The starting design was a 118-residue nanobody against ApaG, a Co2+/Mg2+ efflux protein from a Marinimicrobia bacterium. Its CDRs lay across the target's strands, and part of its framework rested on a neighbouring loop.

Target: MKNNVIITVKSKYLADKSLPQKSYFLFSYKVNILNKRADSVRLISRYWNIIDGDGNNEDIYGPGVVGQQPWIKKNERFEYTSYCPLKTPIGKMGGAFQMTKDEIEFFDVPILHFELAANQELN

Starting design: EVQLVESGGGLVQPGGSLRLSCTASGMNDDLYQFGWYRQAPGNQRELAATILIDDDTEYADSVKGRFTISRDKNTVYLQMNSLKPEDTAVYYCHLMILVRSPRFNNYWGQGTQVTVSS

Backbone model:
Amino acid sequence: MKNNVIITVKSKYLADKSLPQKSYFLFSYKVNILNKRADSVRLISRYWNIIDGDGNNEDIYGPGVVGQQPWIKKNERFEYTSYCPLKTPIGKMGGAFQMTKDEIEFFDVPILHFELAANQELN
Amino acid sequence: EVQLVESGGGLVQPGGSLRLSCTASGMNDDLYQFGWYRQAPGNQRELAATILIDDDTEYADSVKGRFTISRDKNTVYLQMNSLKPEDTAVYYCHLMILVRSPRFNNYWGQGTQVTVSS
Repeated sequence: MKNNVIITVKSKYLADKSLPQKSYFLFSYKVNILNKRADSVRLISRYWNIIDGDGNNEDIYGPGVVGQQPWIKKNERFEYTSYCPLKTPIGKMGGAFQMTKDEIEFFDVPILHFELAANQELN
Repeated sequence: EVQLVESGGGLVQPGGSLRLSCTASGMNDDLYQFGWYRQAPGNQRELAATILIDDDTEYADSVKGRFTISRDKNTVYLQMNSLKPEDTAVYYCHLMILVRSPRFNNYWGQGTQVTVSS
């Protein structure tokens, strides 16, 4: 763990909010950020790389998450849910959060790509 | 123009109840979620409860079992039971509207004061 900030993500396909016949597959993702550093860190901005099932690639940048730029204290967790529509029933997301301990020096905390997959009723 | 109008705050004794409401206007056929955040003096704004696009709900551990978030169309409510002095804060309505993947607009109400005091 290069930065001692641990990011885990759980995703869910939102079938009732998706329109497969119009190539619209909506996913939610819940992000949990655990600060294992000795100091507080502030989340400043987000970067997401989104790859759909056809290999189309999209890069998204924005300030904060869910309208916030939270400070996260030592051993504290910050958790939020957000959304990603895809044109295909499968794809992946990954990226980074830009963080700072002092609002002077900034560093990226990587988020390894995780899958977004629409579930089928096979049973 | 998206607008949020909050109400329902006030002064209440420990163990009492309050019900906050927030009415959103200016939304079209967008997908959106509501949340209630709170900010006590000297603290940053923190999540109390949220109701997601799929109507699933999430709560901060400090309010779980005492607070209930719900919505009816474009109005979100926060039922606050068994209130404690540590629940004293300004409560903000939060609206997040999905406009594009994974982009969204965030809107905040003006805040309503909740004071729990003997």

With each chain numbered sequentially, the binder's acidic CDR2 faced target Lys12 and Lys30, while binder Gln33, Ile53 and Met96 gathered around target Tyr83. Nothing was measured in a lab: the structures were computed, and each effect was judged from the predicted interface. Each candidate was made from the best design so far, called the parent.

## Candidate 1: positions 101 and 103

Lysine went in place of binder Ser101, which grazed target Glu58 and Pro85, and glutamine in place of Arg103, which lay against target Ile60. Predicted binding was on par with the parent's, so neither was kept. Lys101 settled on target Pro85 while Gln103 lost steady contact, perhaps an even trade.

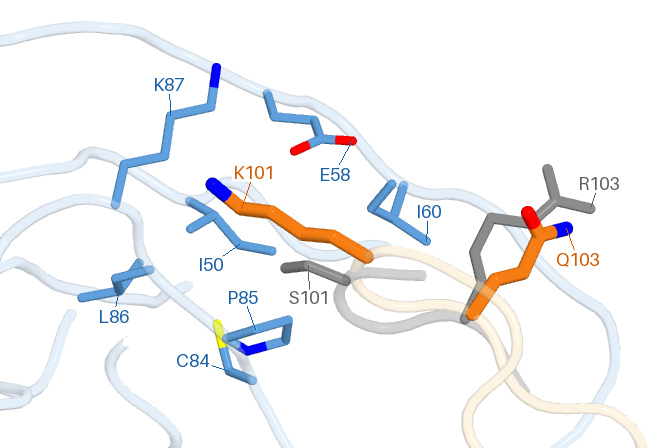
Lysine and glutamine at 101 and 103 near target Ile60 and Pro85, with old side chains gray, new ones orange and target residues blue. These views use one predicted model apiece and draw its polar contacts as dashes; a bond that most other predictions lack is treated as absent in the text.

## Candidate 2: positions 100, 101 and 103

The same pair returned with glycine in place of binder Arg100, which had no stable contact. Modelled engagement was enhanced, and this became the parent. All three residues only brushed the target. Glycine alone distinguished this candidate from the previous one, and it may have let the loop bend more easily.

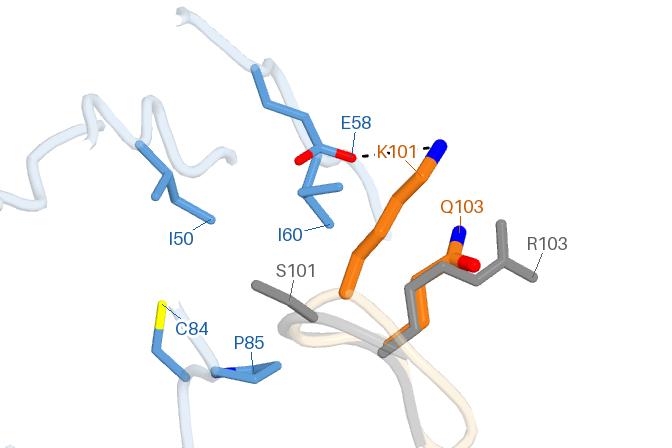
Lysine and glutamine at 101 and 103 beside target Glu58, Ile60 and Pro85.

## Candidate 3: positions 54, 100 and 104

Phenylalanine went in place of binder Asp54, which paired with target Lys12 and touched Leu14. Arginine replaced Gly100, near target Pro85, and methionine replaced Phe104, which lay on target Ser82 and Tyr83. Predicted affinity fell sharply. Phe54 touched target Leu14 and Tyr83 but could form no salt bridge, a plausible cost alongside the loss of glycine.

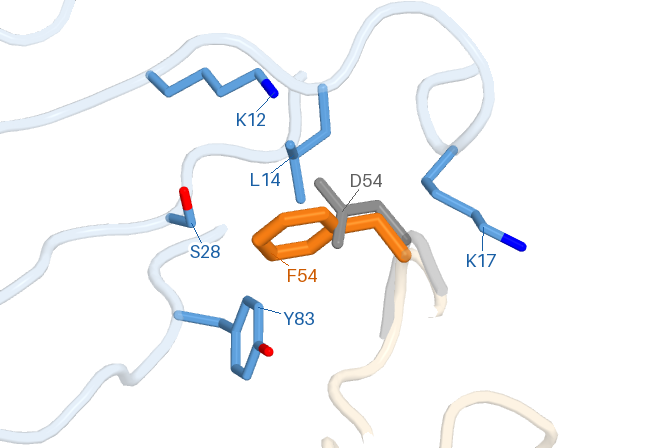
Phenylalanine in place of Asp54, near target Lys12, Leu14 and Tyr83.

## Candidate 4: positions 53 and 56

Leucine went in place of binder Ile53, which touched target Lys17 and Tyr83, and proline in place of Asp56, another partner of target Lys12. Computed binding was far worse than the parent's. Leu53 kept only target Lys17, losing a backbone hydrogen bond to Tyr83, and both salt bridges to Lys12 vanished. CDR2 had probably been distorted.

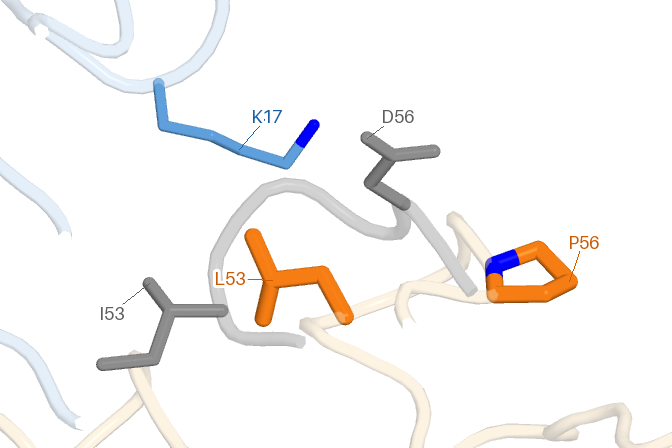
Leucine and proline at 53 and 56 near target Lys17, with the old binder laid onto the new pose.

## Candidate 5: positions 29 and 34

The binder took serine in place of Asp29 and methionine in place of Phe34, neither of which had steady target contact. Predicted engagement improved, and both were carried forward. The new residues made no steady contact either, so the contacts do not explain the gain.

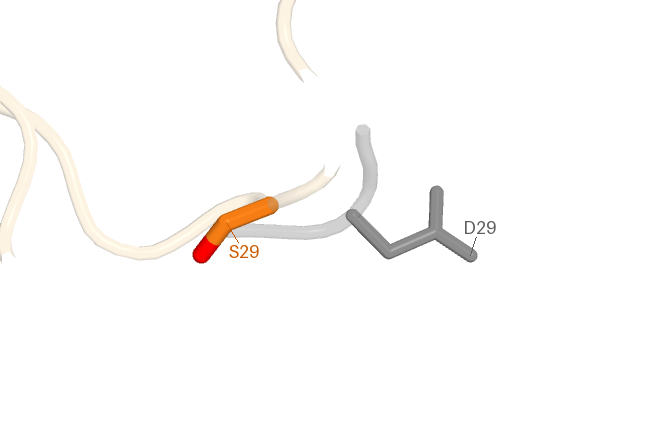
Serine in place of Asp29, with no target residue close enough to draw.

## Candidate 6: positions 53, 54 and 103

Glutamate went in place of binder Ile53, threonine in place of Asp54 and isoleucine in place of Gln103. Their target partners had included Tyr83, Lys12 and Ile60, respectively. Expected affinity dropped steeply, and the binder could not be placed reliably. Disrupting adjacent CDR2 anchors is one possible cause.

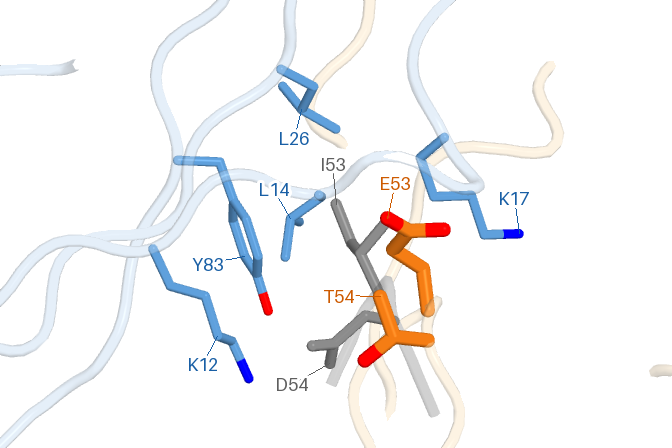
Glutamate and threonine at 53 and 54, laid onto the earlier pose near target Lys12 and Tyr83.

## Candidate 7: positions 94 and 96

Leucine went in place of binder His94, which grazed target Val66, and phenylalanine in place of Met96, which rested on target Val66 and Tyr83. Predicted binding matched that of the parent, which stayed. Phe96 added target Ser82 while binder Arg45 lost its backbone hydrogen bond to target Gln68, possibly cancelling the gain.

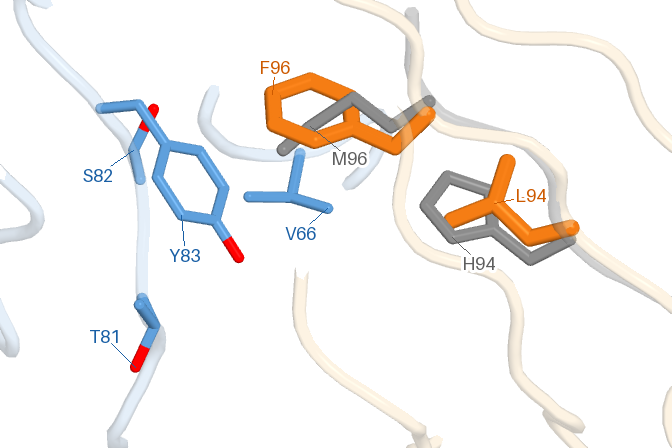
Leucine and phenylalanine at 94 and 96 near target Val66, Ser82 and Tyr83.

## Candidate 8: positions 54 and 58

Tyrosine went in place of binder Asp54, the partner of target Lys12, and proline in place of binder Glu58, which bonded to target Lys30 and Thr81. Modelled engagement was badly impaired. Tyr54 touched target Leu14, Ser28 and Tyr83, but CDR2 lost all its salt bridges. Extra packing apparently could not replace charge pairing.

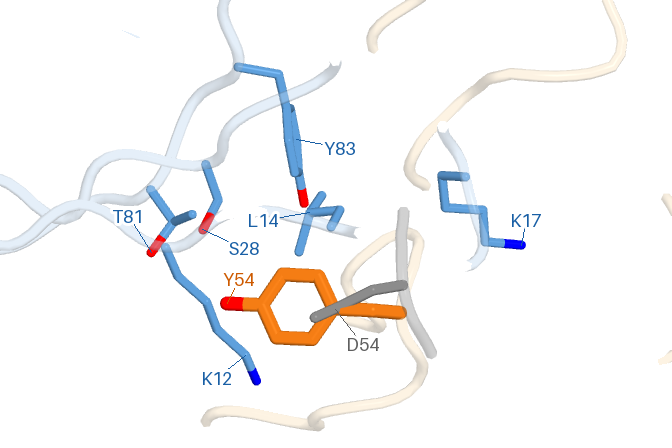
Tyrosine in place of Asp54, near target Lys12, Leu14 and Tyr83.

## Candidate 9: positions 56, 58 and 104

The binder took tyrosine in place of Asp56, aspartate in place of Glu58 and serine in place of Phe104. These had met target Lys12, Lys30 and Tyr83, respectively. Predicted affinity plunged, and no trustworthy pose emerged. Removing one acid and shortening another may have loosened the hold on both lysines.

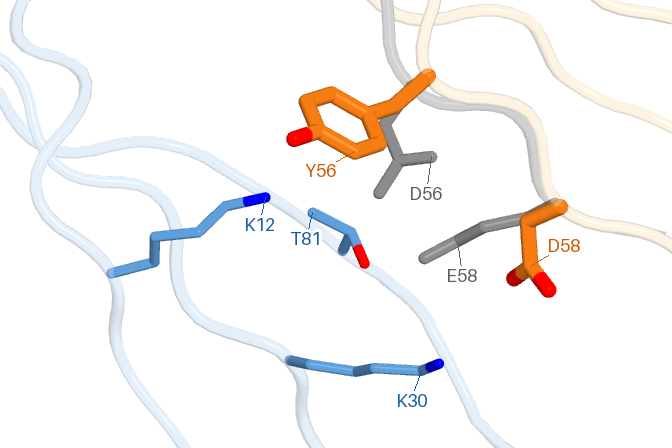
Tyrosine and aspartate at 56 and 58, laid onto the earlier pose near target Lys12 and Lys30.

## Candidate 10: positions 54 and 104

Threonine went in place of binder Asp54, paired with target Lys12, and tyrosine in place of Phe104, which leaned on target Tyr83. Computed binding was worse than the parent's. Tyr104 reached target Arg46 and Val65 and hydrogen-bonded to the Val66 backbone. Both bridges to target Lys12 disappeared, however, which probably outweighed those gains.

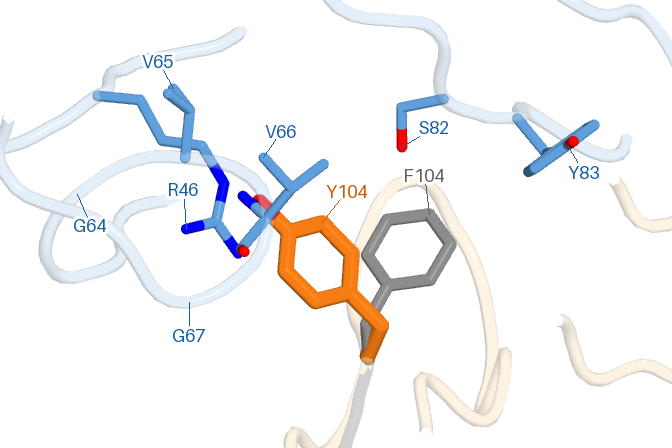
Tyrosine in place of Phe104, near target Arg46, Val65 and Val66.

## Candidate 11: positions 31, 103 and 104

Phenylalanine went in place of binder Leu31, which touched target Lys17 and Tyr24. Isoleucine replaced Gln103, on target Ile60, and tryptophan replaced Phe104, on target Tyr83. Engagement was predicted to suffer. Phe31 added target Leu26 and Trp104 bonded to the target Tyr83 backbone, but Ile103 lost contact. That loss or the added bulk could have been responsible.

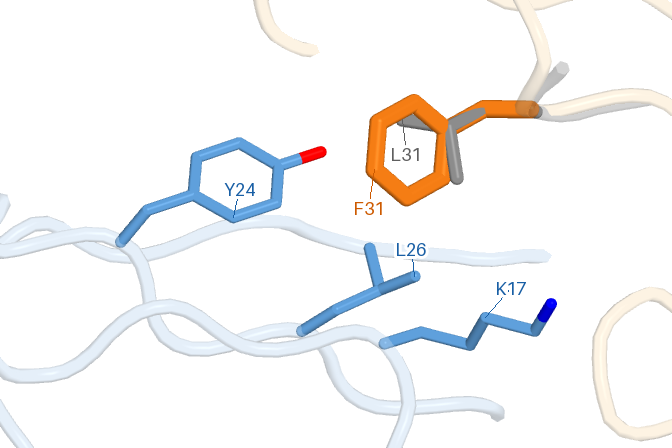
Phenylalanine in place of Leu31, near target Lys17, Tyr24 and Leu26.

## Candidate 12: positions 104 and 105

Alanine went in place of binder Phe104, on target Tyr83, and aspartate in place of Asn105, which had no steady partner. Predicted affinity was preserved, and the parent stayed. Neither new residue held the target, but binder Leu98 now met target Leu26 and Tyr83, perhaps compensating for the missing ring.

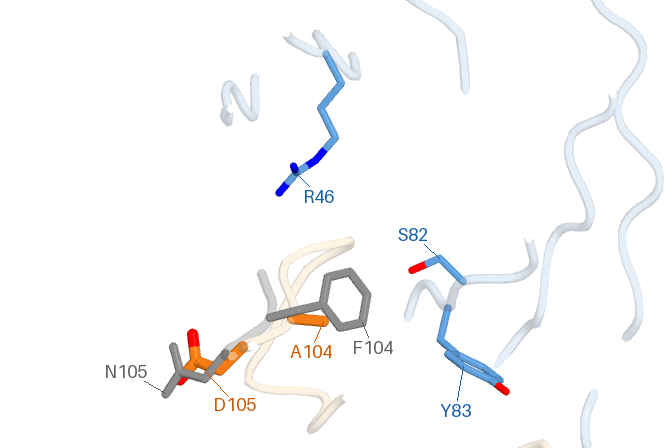
Alanine and aspartate at 104 and 105, with target Arg46, Ser82 and Tyr83.

## Candidate 13: positions 102 and 104

Alanine went in place of both binder Pro102, which lay against target Ile50, Ile60 and Cys84, and Phe104, on target Tyr83. Modelled binding was better, making this the new parent.

Ala102 nestled against target Tyr29 and Trp48, and its backbone hydrogen-bonded to target Arg46 and the Tyr83 backbone. Ala104 made no steady contact. Proline lacks an amide hydrogen and restricts the chain, so removing it plausibly allowed this pairing, although that replacement was never tried alone.

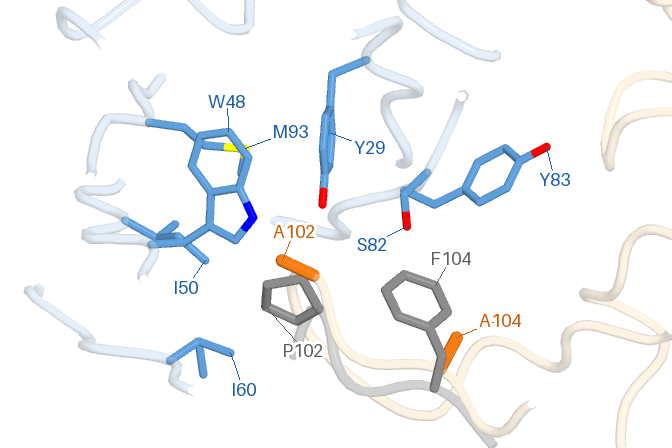
Alanines at 102 and 104, with target Tyr29, Trp48 and Tyr83.

## Candidate 14: positions 28 and 55

The binder took threonine in place of Asn28 and glycine in place of Asp55, both without lasting target contact. Expected engagement was about the same, and neither was kept. The new residues also found no partner, suggesting that this CDR2 acid contributed little.

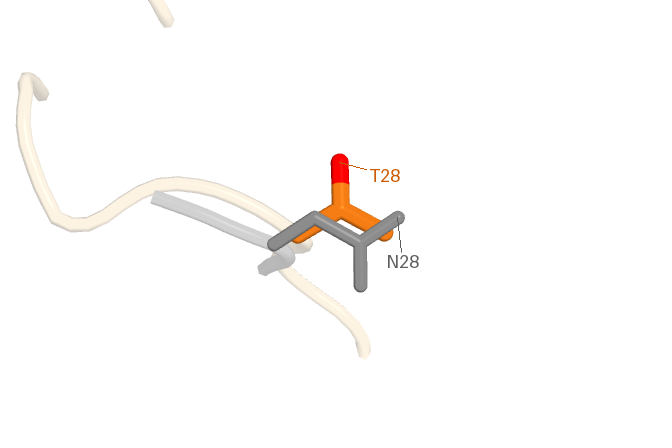
Threonine in place of Asn28, with no target residue near enough to show.

## Candidate 15: positions 54 and 102

Glutamate went in place of binder Asp54, paired with target Lys12, and leucine in place of Ala102, against target Tyr29 and Trp48. Predicted affinity fell a long way. Glu54 kept the salt bridge, while Leu102 touched more of the hydrophobic patch but lost the backbone bond to target Tyr83. Leucine may have propped the backbones apart, though the longer acid could share the blame.

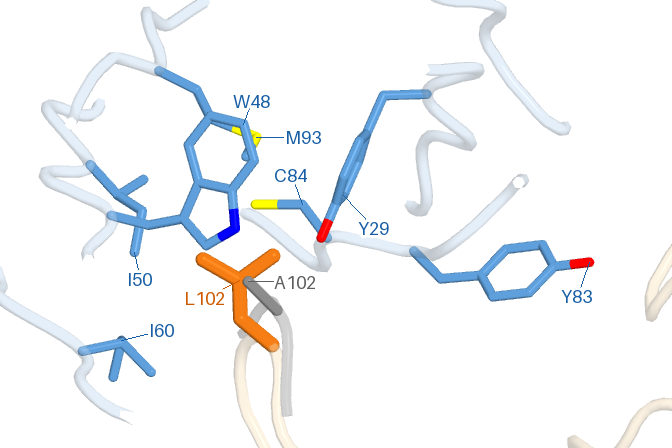
Leucine in place of Ala102, among target Tyr29, Trp48, Ile50 and Tyr83.

## Candidate 16: positions 100, 101 and 103

Aspartate went in place of binder Gly100, tyrosine in place of Lys101 and glycine in place of Gln103. Gly100 had only skimmed the target, Lys101 had paired with target Glu58 and touched Ile50, Cys84 and Pro85, and Gln103 had met target Ile60. Computed binding was far worse than the parent's. Tyr101 traded the salt bridge for a hydrogen bond, the pose shifted, and binder Gln33 lost target Tyr83. The altered loop seems to have unseated the wider interface.

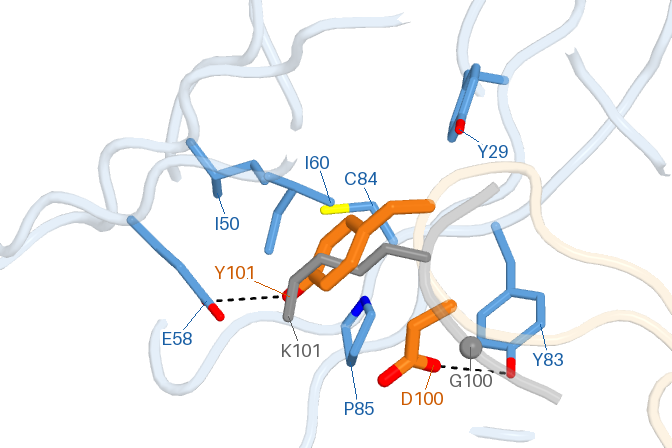
Aspartate and tyrosine at 100 and 101 near target Glu58 and Pro85, with the old binder laid onto the new pose.

## Candidate 17: positions 52 and 98

Arginine went in place of binder Leu52, on target Thr81, and histidine in place of Leu98, on target Tyr83. Predicted engagement was impaired. His98 added target Leu26 and Pro85, and Arg52 hydrogen-bonded to target Thr81. The arginine also sat close to target Lys30, so repulsion may have contributed.

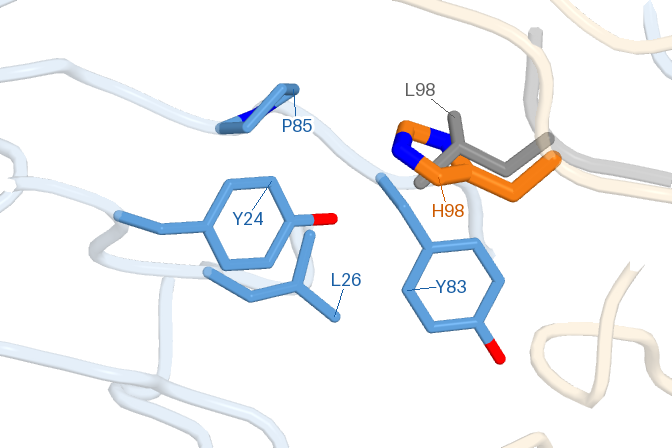
Histidine in place of Leu98, near target Leu26, Tyr83 and Pro85.

## The resulting design

Candidate 13 was the best overall, with a confidently modelled interface and far better predicted binding than the start. It carried the replacements Ser29, Met34, Gly100, Lys101, Ala102, Gln103 and Ala104.

Final design: EVQLVESGGGLVQPGGSLRLSCTASGMNSDLYQMGWYRQAPGNQRELAATILIDDDTEYADSVKGRFTISRDKNTVYLQMNSLKPEDTAVYYCHLMILVGKAQANNYWGQGTQVTVSS

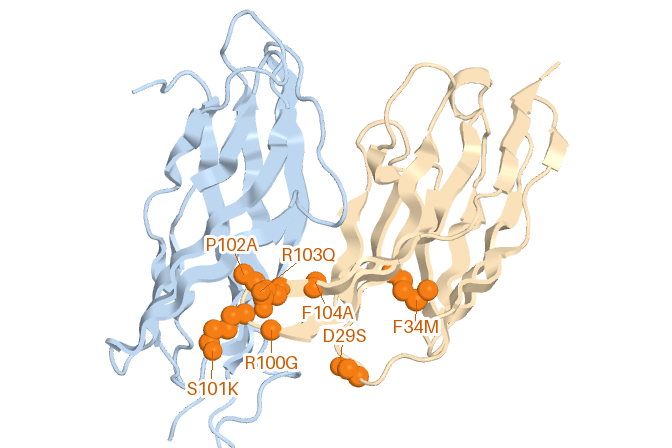
The final complex, with the target pale blue, the binder pale orange and side chains that differ from the start as orange spheres.

The predictions favored a binder with acids at 54, 56 and 58 facing target Lys12 and Lys30, and with Gln33, Ile53, Met96 and Leu98 around target Tyr83. Framework residues Tyr37, Arg45 and Trp108 held target Gln68. In CDR3, the favored combination was glycine at 100, lysine at 101 near target Glu58, and a small residue at 102 whose backbone could pair with target Tyr83. Position 104 needed no aromatic ring.

The predictions argued against trading CDR2 salt bridges for packing, putting proline at 56 or 58, placing a positive charge beside target Lys30, or enlarging Ala102, although each of those warnings came from candidates with more than one replacement.